Target, an ArsR/SmtB family metalloregulatory transcription factor from Gammaproteobacteria: MADDIPLFSQAQQAANLLKTLSHPQRLLILCMLIDRPGTEAGELSQKSGLSPSATSQHLARMKSEGLIESTREARYVRYQIKDHAVHAIIATLKQLYCPGE

Starting design, a 90-residue minibinder: SSLSKSQQKYLDYMDKKGEEMEELNKELEEVAGDKEKMKKVLKEFEKIIEESIKRLKKTDFDEDLKEEFRDALKLDLKNFKKEVKKLLEQ

This is the structural model for those sequences.
Amino acid sequence: MADDIPLFSQAQQAANLLKTLSHPQRLLILCMLIDRPGTEAGELSQKSGLSPSATSQHLARMKSEGLIESTREARYVRYQIKDHAVHAIIATLKQLYCPGE
Amino acid sequence: SSLSKSQQKYLDYMDKKGEEMEELNKELEEVAGDKEKMKKVLKEFEKIIEESIKRLKKTDFDEDLKEEFRDALKLDLKNFKKEVKKLLEQ
Repeated sequence: MADDIPLFSQAQQAANLLKTLSHPQRLLILCMLIDRPGTEAGELSQKSGLSPSATSQHLARMKSEGLIESTREARYVRYQIKDHAVHAIIATLKQLYCPGE
Repeated sequence: SSLSKSQQKYLDYMDKKGEEMEELNKELEEVAGDKEKMKKVLKEFEKIIEESIKRLKKTDFDEDLKEEFRDALKLDLKNFKKEVKKLLEQ
């Protein structure tokens, strides 16, 4: 049996996640979503300094990859982290790079 | 789930146009006080927004997401126009 197939698949999955996370603007958005789950795109844009279109596009990429999810509340779309691995990685990075926070 | 080829192509296009729009924001500050140059910069920004919305219509994103992208692009333009107006009133 190919006992190493599950290990390679797991390594590929982890590598794909890290590739998606390797953008500073996406890391910034994810940090904000850890602090305030359910933040809407407009607030993310204003507080991050990213343009509305850049914010919307990063959110769409991360949602399509399964990292975040959204809920519609009337005319607002609110975002939260979906993937447990994303939550753990971002929390760790914050602790390592912003230890007093 | 993954992006379709149409969706990936659009987002890659917008990555490049986002960089161009950032450069136009920087250029606007550099040419502040020169009305003709500021109008040229605004015209270039408007062209990018118009083409980006046109391309969005051709994608297979769902309609809710298309609306969000279109509204975000329109807000980009509104904000840029506000900055142009502010600099002209100096």

The site centers on the target helix running from P52 to E65, with nearby strands and loops. Binder helix 1 faces target Q57 and R61, while binder helix 3 lies along target P52, S53, S56 and A60. All structures and changes in binding described here come from computation, with no measurement to confirm them.

## Mutant 1: M21F, L65W

Binder M21, in helix 1, grazes target S53, and binder L65, in helix 3, rests on target A60. The pair is predicted to be tolerated. Both aromatic replacements keep the same partners, suggesting room for bulk but little gain from it. The starting design remains the current lead.

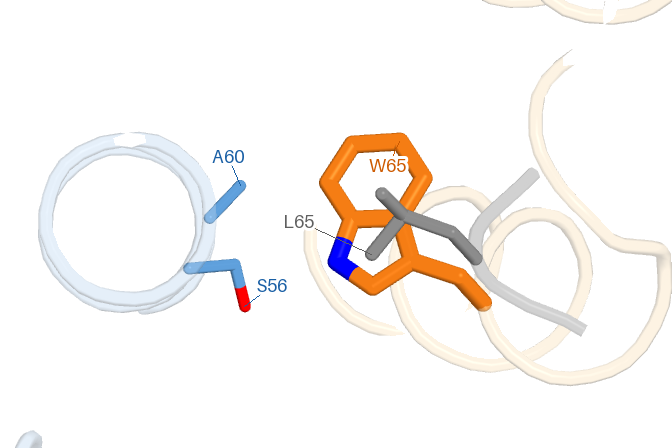
L65W beside target S56 and A60, with the old side chain in gray, the new one in orange and target residues in blue. Here and below, any dashes link polar atoms that lie close in one sampled model; the text goes by what most predictions agree on, which may be fewer bonds.

## Mutant 2: S1G, Q8F, F69Y

Binder S1 brushes target S64 and E65, binder Q8 has no stable partner, and binder F69 covers target S56, Q57 and A60. The calculation strongly disfavors this mutant, which has no reliable placement on the target. Burying a tyrosine hydroxyl may be costly, though the other substitutions could also be responsible.

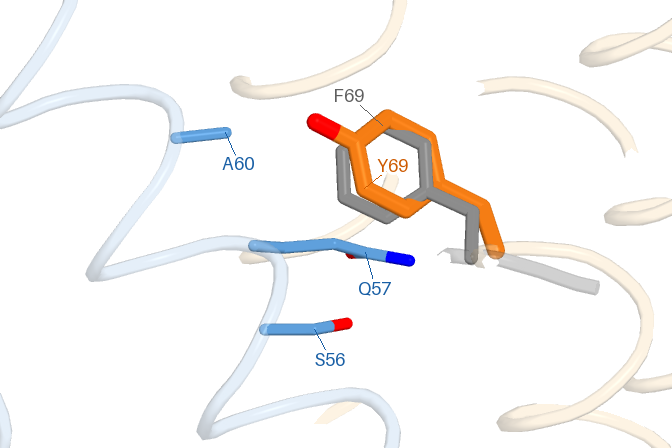
F69Y with target S56, Q57 and A60.

## Mutant 3: D64E, D71N

Both positions lie in binder helix 3, where D64 just reaches target R72 and D71 makes no lasting contact. The pair is predicted to be advantageous and becomes the current lead. Neither new side chain holds on to the target, but binder D15 gains contact with target H23 and a salt bridge to target R26. Any benefit appears indirect.

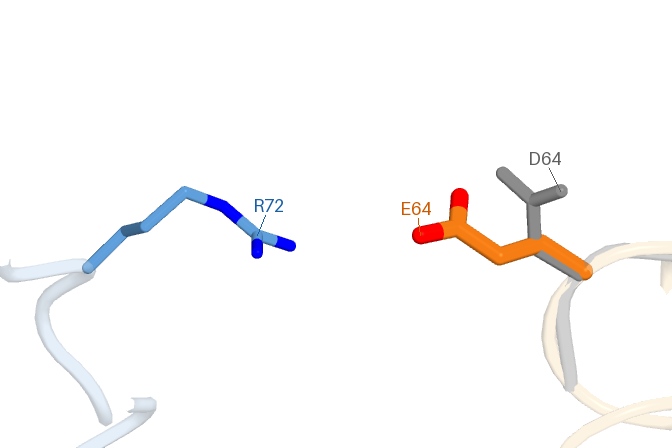
D64E near target R72, with the old binder laid onto the new pose.

## Mutant 4: D12S, M14V

In binder helix 1, D12 forms a salt bridge with target R61 and M14 leans on target Q57. This mutant is disfavored by the calculation. Valine keeps its contact, but serine hardly reaches the arginine, which also loses its bonds to binder D15 and the binder L11 backbone. Weaker pairing with target R61 is a plausible cause.

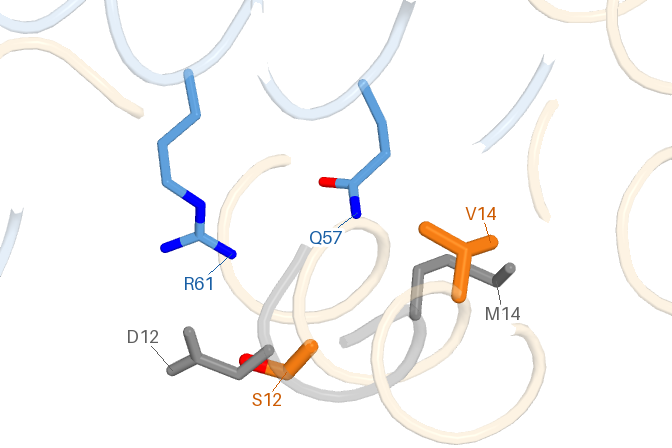
M14V and D12S with target Q57 and R61.

## Mutant 5: L11P, D15Q, L65R

Binder L11 sits against target Q57 and R61, binder D15 touches target H23 and pairs with target R26 and R61, and binder L65 meets target A60. The combination is predicted to be severely damaging, with no dependable pose. Proline could distort helix 1, glutamine removes a charge, and arginine brings a charge to a nonpolar contact.

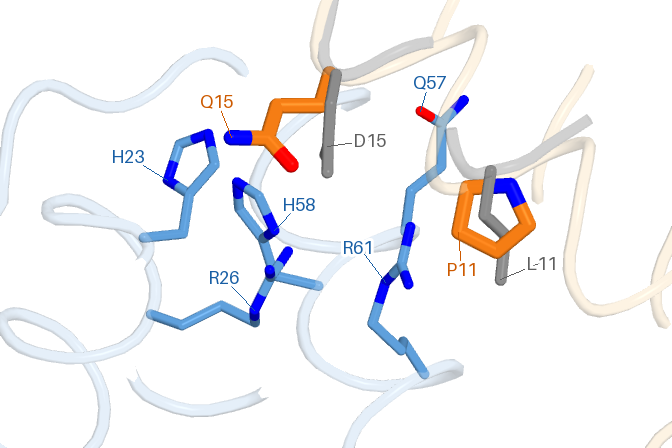
D15Q and L11P laid onto the earlier design's pose, with target H23, R26, Q57, H58 and R61.

## Mutant 6: L11N, M14T, E22H

Along binder helix 1, L11 contacts target Q57 and R61, M14 contacts target Q57, and E22 hydrogen-bonds to target Q25. The calculation heavily disfavors the set and settles on no clear complex. Shorter polar residues at binder 11 and 14 probably remove useful nonpolar surface, although E22H may contribute.

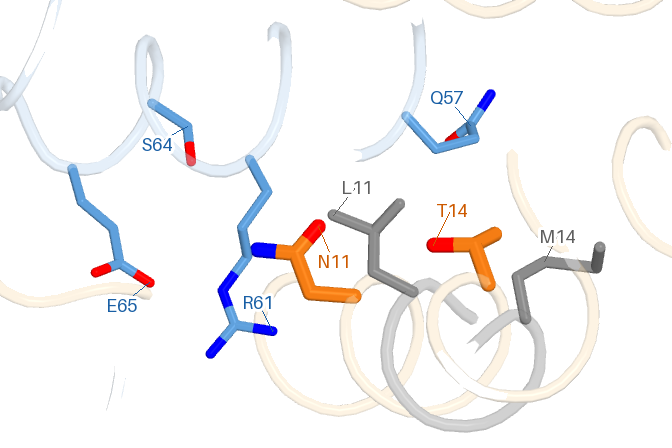
L11N and M14T with target Q57, R61, S64 and E65.

## Mutant 7: M14Q, F69S, L73Y

Binder M14 lies against target Q57, binder F69 spans target S56, Q57 and A60, and binder L73 meets target S53. These substitutions are predicted to be damaging. Glutamine and tyrosine keep their partners, while serine trades the ring's broad coverage for a hydrogen bond to target S56. That bond seems insufficient to replace the lost packing.

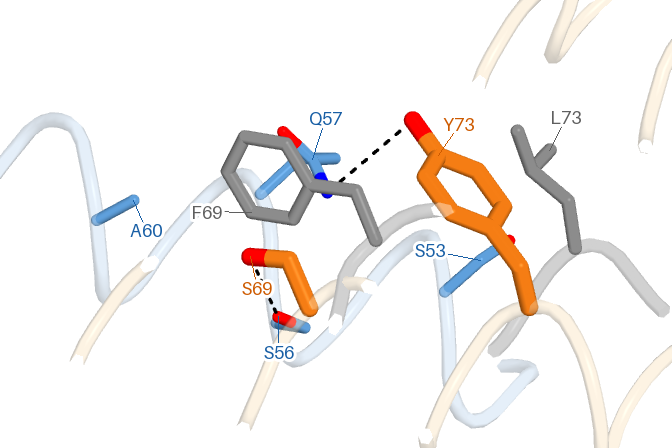
F69S and L73Y with target S53, S56, Q57 and A60.

## Mutant 8: L73N, L75V

These leucines of binder helix 3 rest on target S53 and P52, respectively. The calculation strongly disfavors the pair. Valine still reaches the proline, but asparagine only skims the serine. Losing a hydrophobic side chain at binder 73 may loosen the interface or the binder's own core.

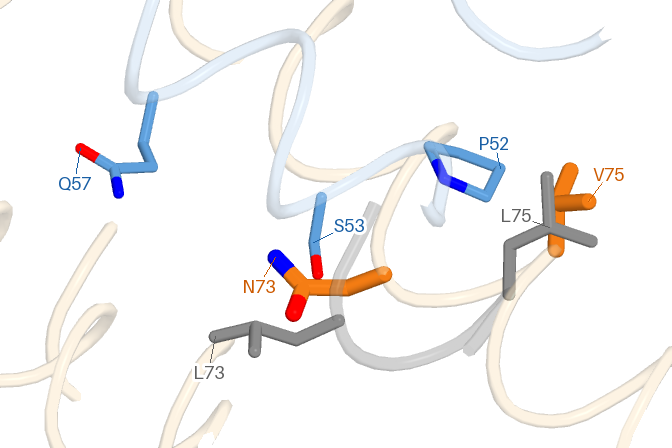
L73N and L75V with target P52, S53 and Q57.

## Mutant 9: L3E, M14L, F69M

Binder L3, in the N-terminal loop, touches target S64, binder M14 touches target Q57, and binder F69 covers target S56, Q57 and A60. The mutant is predicted to be tolerated, without displacing the current lead. Glutamate lets go of the target, leucine keeps target Q57, and methionine keeps target A60. Binder D15 loses its salt bridges, perhaps offset by new contacts from binder E64 and E68 to target V77 and Y79.

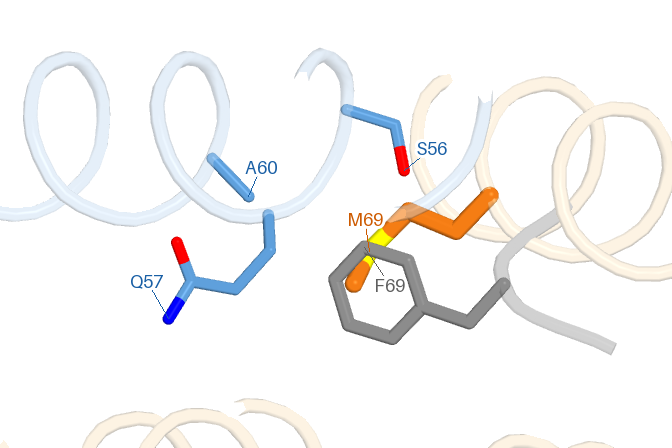
F69M with target S56, Q57 and A60.

## Mutant 10: E19N, F69L, L75V

Binder E19 grazes target H23, binder F69 lies over target S56, Q57 and A60, and binder L75 meets target P52. The calculation shows little change, so the current lead stays. Leucine retains target S56 and Q57, suggesting that binder 69 needs hydrophobic bulk more than a ring. Tolerance of L75V here points to L73N as the likelier problem in mutant 8.

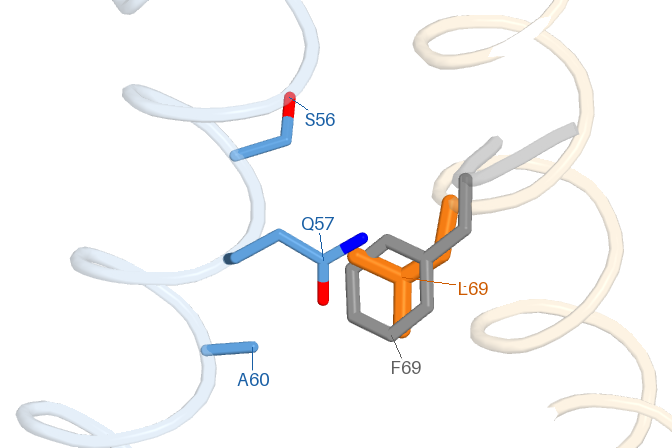
F69L with target S56, Q57 and A60.

## Mutant 11: Q8E, G18I, E68L

Binder Q8 and G18, in helix 1, have no stable partners, and binder E68, in helix 3, brushes target S56. This set is favored by the calculation and becomes the current lead. Binder E8 forms a salt bridge with target R61, binder I18 nestles against target S53, A54 and Q57, and binder L68 rests on target S56. Charge pairing and closer packing could both help, but their shares cannot be separated.

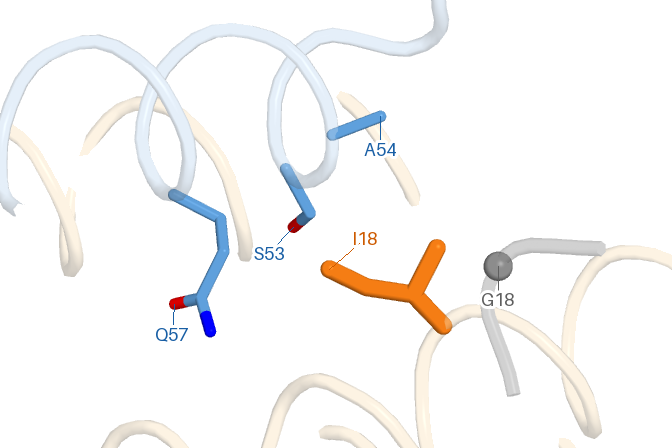
G18I with target S53, A54 and Q57.

## Mutant 12: M14N, N79E

Binder M14 now only skims target S53 and Q57, and binder N79 lightly touches target P52. The pair is predicted to be highly damaging. Asparagine still grazes target Q57 and glutamate makes fuller contact with the proline, so the contacts do not explain the drop. The methionine may support the binder's fold.

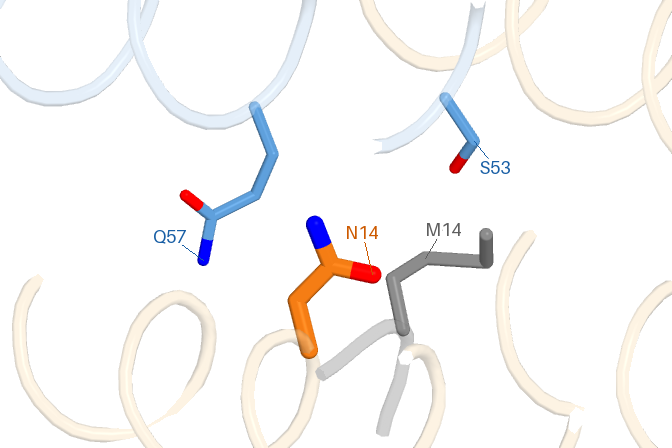
M14N with target S53 and Q57.

## Mutant 13: D12S, L73M

Binder D12 pairs with target R61, and binder L73 is in light contact with target S53. Together the substitutions are predicted to be tolerated, and the current lead is kept. Serine loses the salt bridge, while methionine behaves much like leucine. Binder E8 may now compensate at the arginine, or M14V may have caused the decline in mutant 4.

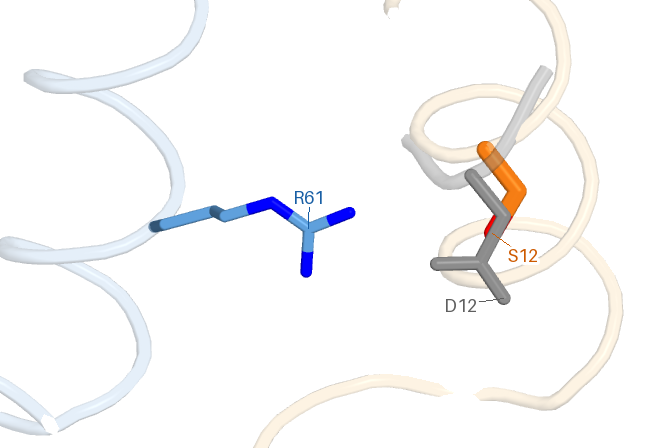
D12S with target R61.

## Mutant 14: I18V, E64D, D76L

Binder I18 contacts target S53, A54 and Q57, and binder E64 engages target K63, S70 and V77. Binder D76 sits against target P52 and hydrogen-bonds to the backbone and side chain of target S53. The calculation strongly disfavors this mutant and cannot place it reliably. Leucine cannot make those hydrogen bonds, and the other shortened side chains may fall short of their partners.

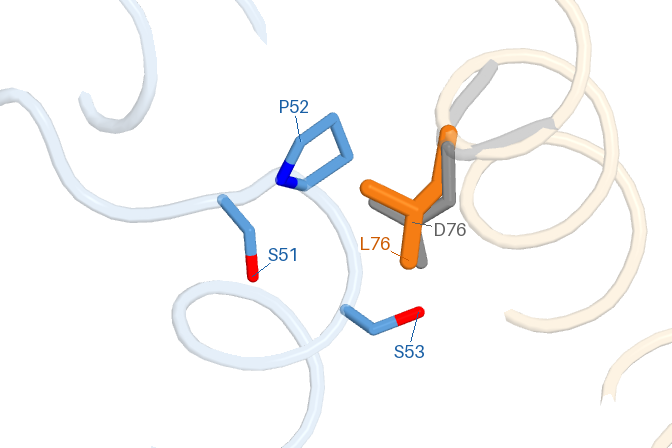
D76L laid onto the earlier design's pose, with target S51, P52 and S53.

## Mutant 15: E46K, L68E, D76Q

Binder E46, in helix 2, has no target partner, binder L68 rests on target S56, and binder D76 holds target P52 and S53. The set is predicted to be severely damaging. Glutamine preserves the hydrogen bonds, but binder E68 shifts to target V77, and binder E64 loses target K63 and S70. Lost leucine packing may be responsible, as may the missing charge at binder 76.

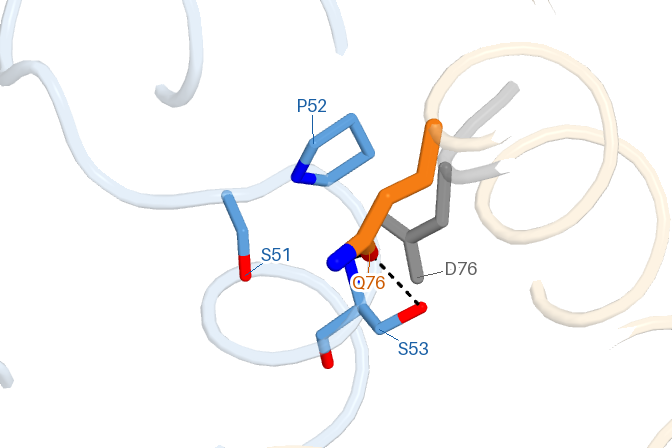
D76Q with target S51, P52 and S53.

## Mutant 16: S1T, D15E, A72G

Binder S1 brushes target S64 and E65, binder D15 bonds to target Q57 and R61, and binder A72 rests on target P52. The combination is predicted to be advantageous and becomes the current lead. The new residues touch the target only lightly, but binder L68 gains target L59 and A60 and a backbone hydrogen bond to target S56. Removing the methyl group at binder 72 may let helix 3 settle closer, though no mutant tests this alone.

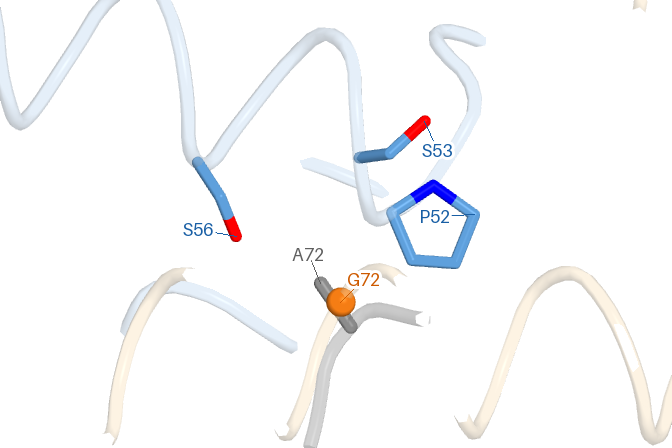
A72G with target P52, S53 and S56.

## Mutant 17: L3Y, L68V

Binder L3 lies against target S64 and E65, and binder L68 against target S56, L59 and A60. This pair is heavily disfavored by the calculation. Tyrosine hydrogen-bonds to the backbone of target A60, while valine exchanges the leucine's partners for target V77. Binder L65 and F69 also lose contacts, suggesting that helix 3 is unseated.

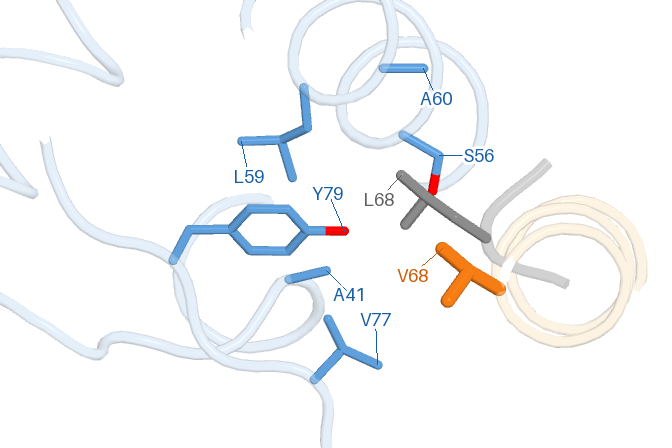
L68V with target A41, S56, L59, A60, V77 and Y79.

## Mutant 18: D12Q, I18R, N79Y

Binder D12 pairs with target R61, binder I18 covers target S53, A54 and Q57, and binder N79 grazes target P52. The mutant is predicted to be damaging. Glutamine loses the salt bridge, though binder E8 forms one, and tyrosine settles on the proline. Binder R18 hydrogen-bonds to target Q57 but packs only against target A54, probably a poorer fit than isoleucine.

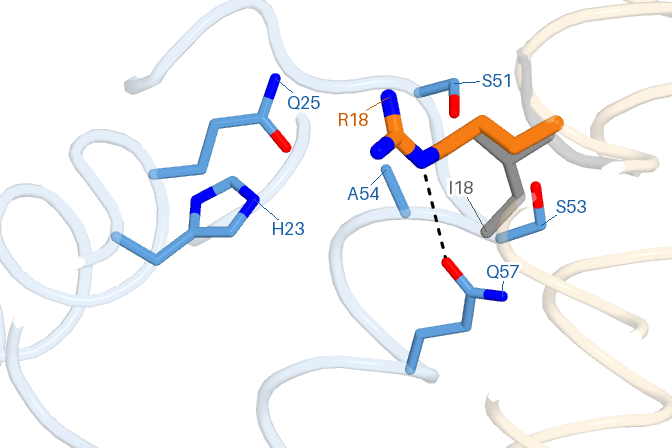
I18R with target H23, Q25, S51, S53, A54 and Q57.

## Mutant 19: T1Y, L68H

Binder T1 skims target S64 and E65, and binder L68 contacts target S56, L59 and A60. The calculation strongly disfavors the pair and yields no trustworthy pose. A polar ring likely fits the leucine's niche badly, although T1Y cannot be excluded.

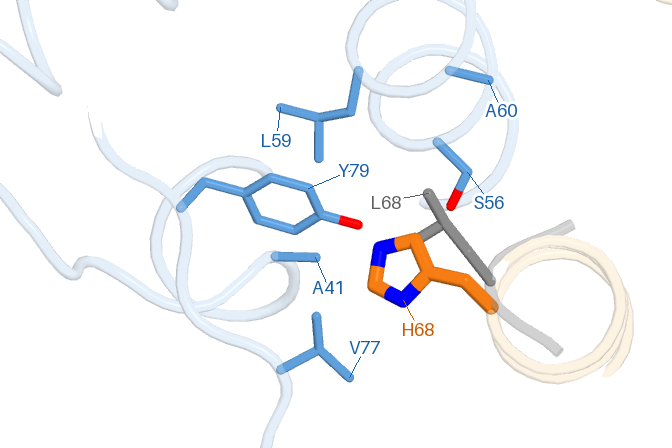
L68H with target A41, S56, L59, A60, V77 and Y79.

## The resulting design

The best design overall is mutant 16: TSLSKSQEKYLDYMEKKIEEMEELNKELEEVAGDKEKMKKVLKEFEKIIEESIKRLKKTDFDEELKELFRNGLKLDLKNFKKEVKKLLEQ

It carries S1T, Q8E, D15E, G18I, D64E, E68L, D71N and A72G. The calculation favors it by a wide margin over the start and models its interface with confidence.

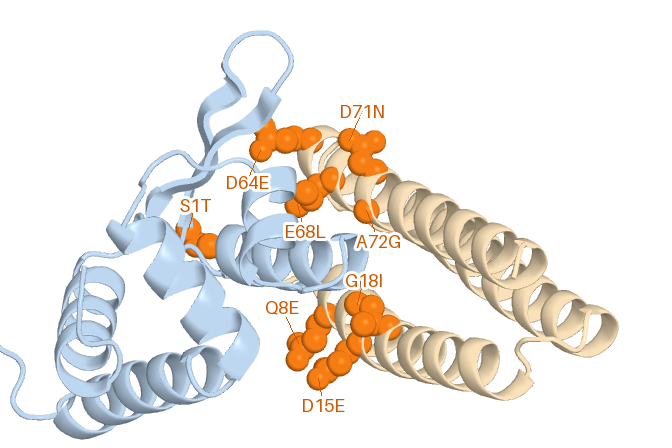
The final complex, with the target in pale blue, the binder in pale orange and side chains that differ from the start as orange spheres.

## What this target wants

The predictions favor hydrophobic coverage of the target helix: binder I18 over target S53, A54 and Q57, binder L68 against target S56, L59 and A60, and binder L11 along target Q57 and R61. Binder 65, 69 and 75 complete this surface and accept some nonpolar alternatives. Glycine at binder 72 may allow a closer approach.

Around that surface, the predictions favor acidic residues: binder D76 hydrogen-bonding to target S53, and binder E64, E67 and D12 pairing with target K63, R72 and R61, respectively. Binder D12 appears replaceable when binder E8 is present.

The predictions argue against polar replacements at binder 11, 14, 18, 69 and 73, and against replacing binder L68 or D76. Because every mutant combines substitutions, each of these preferences remains an inference.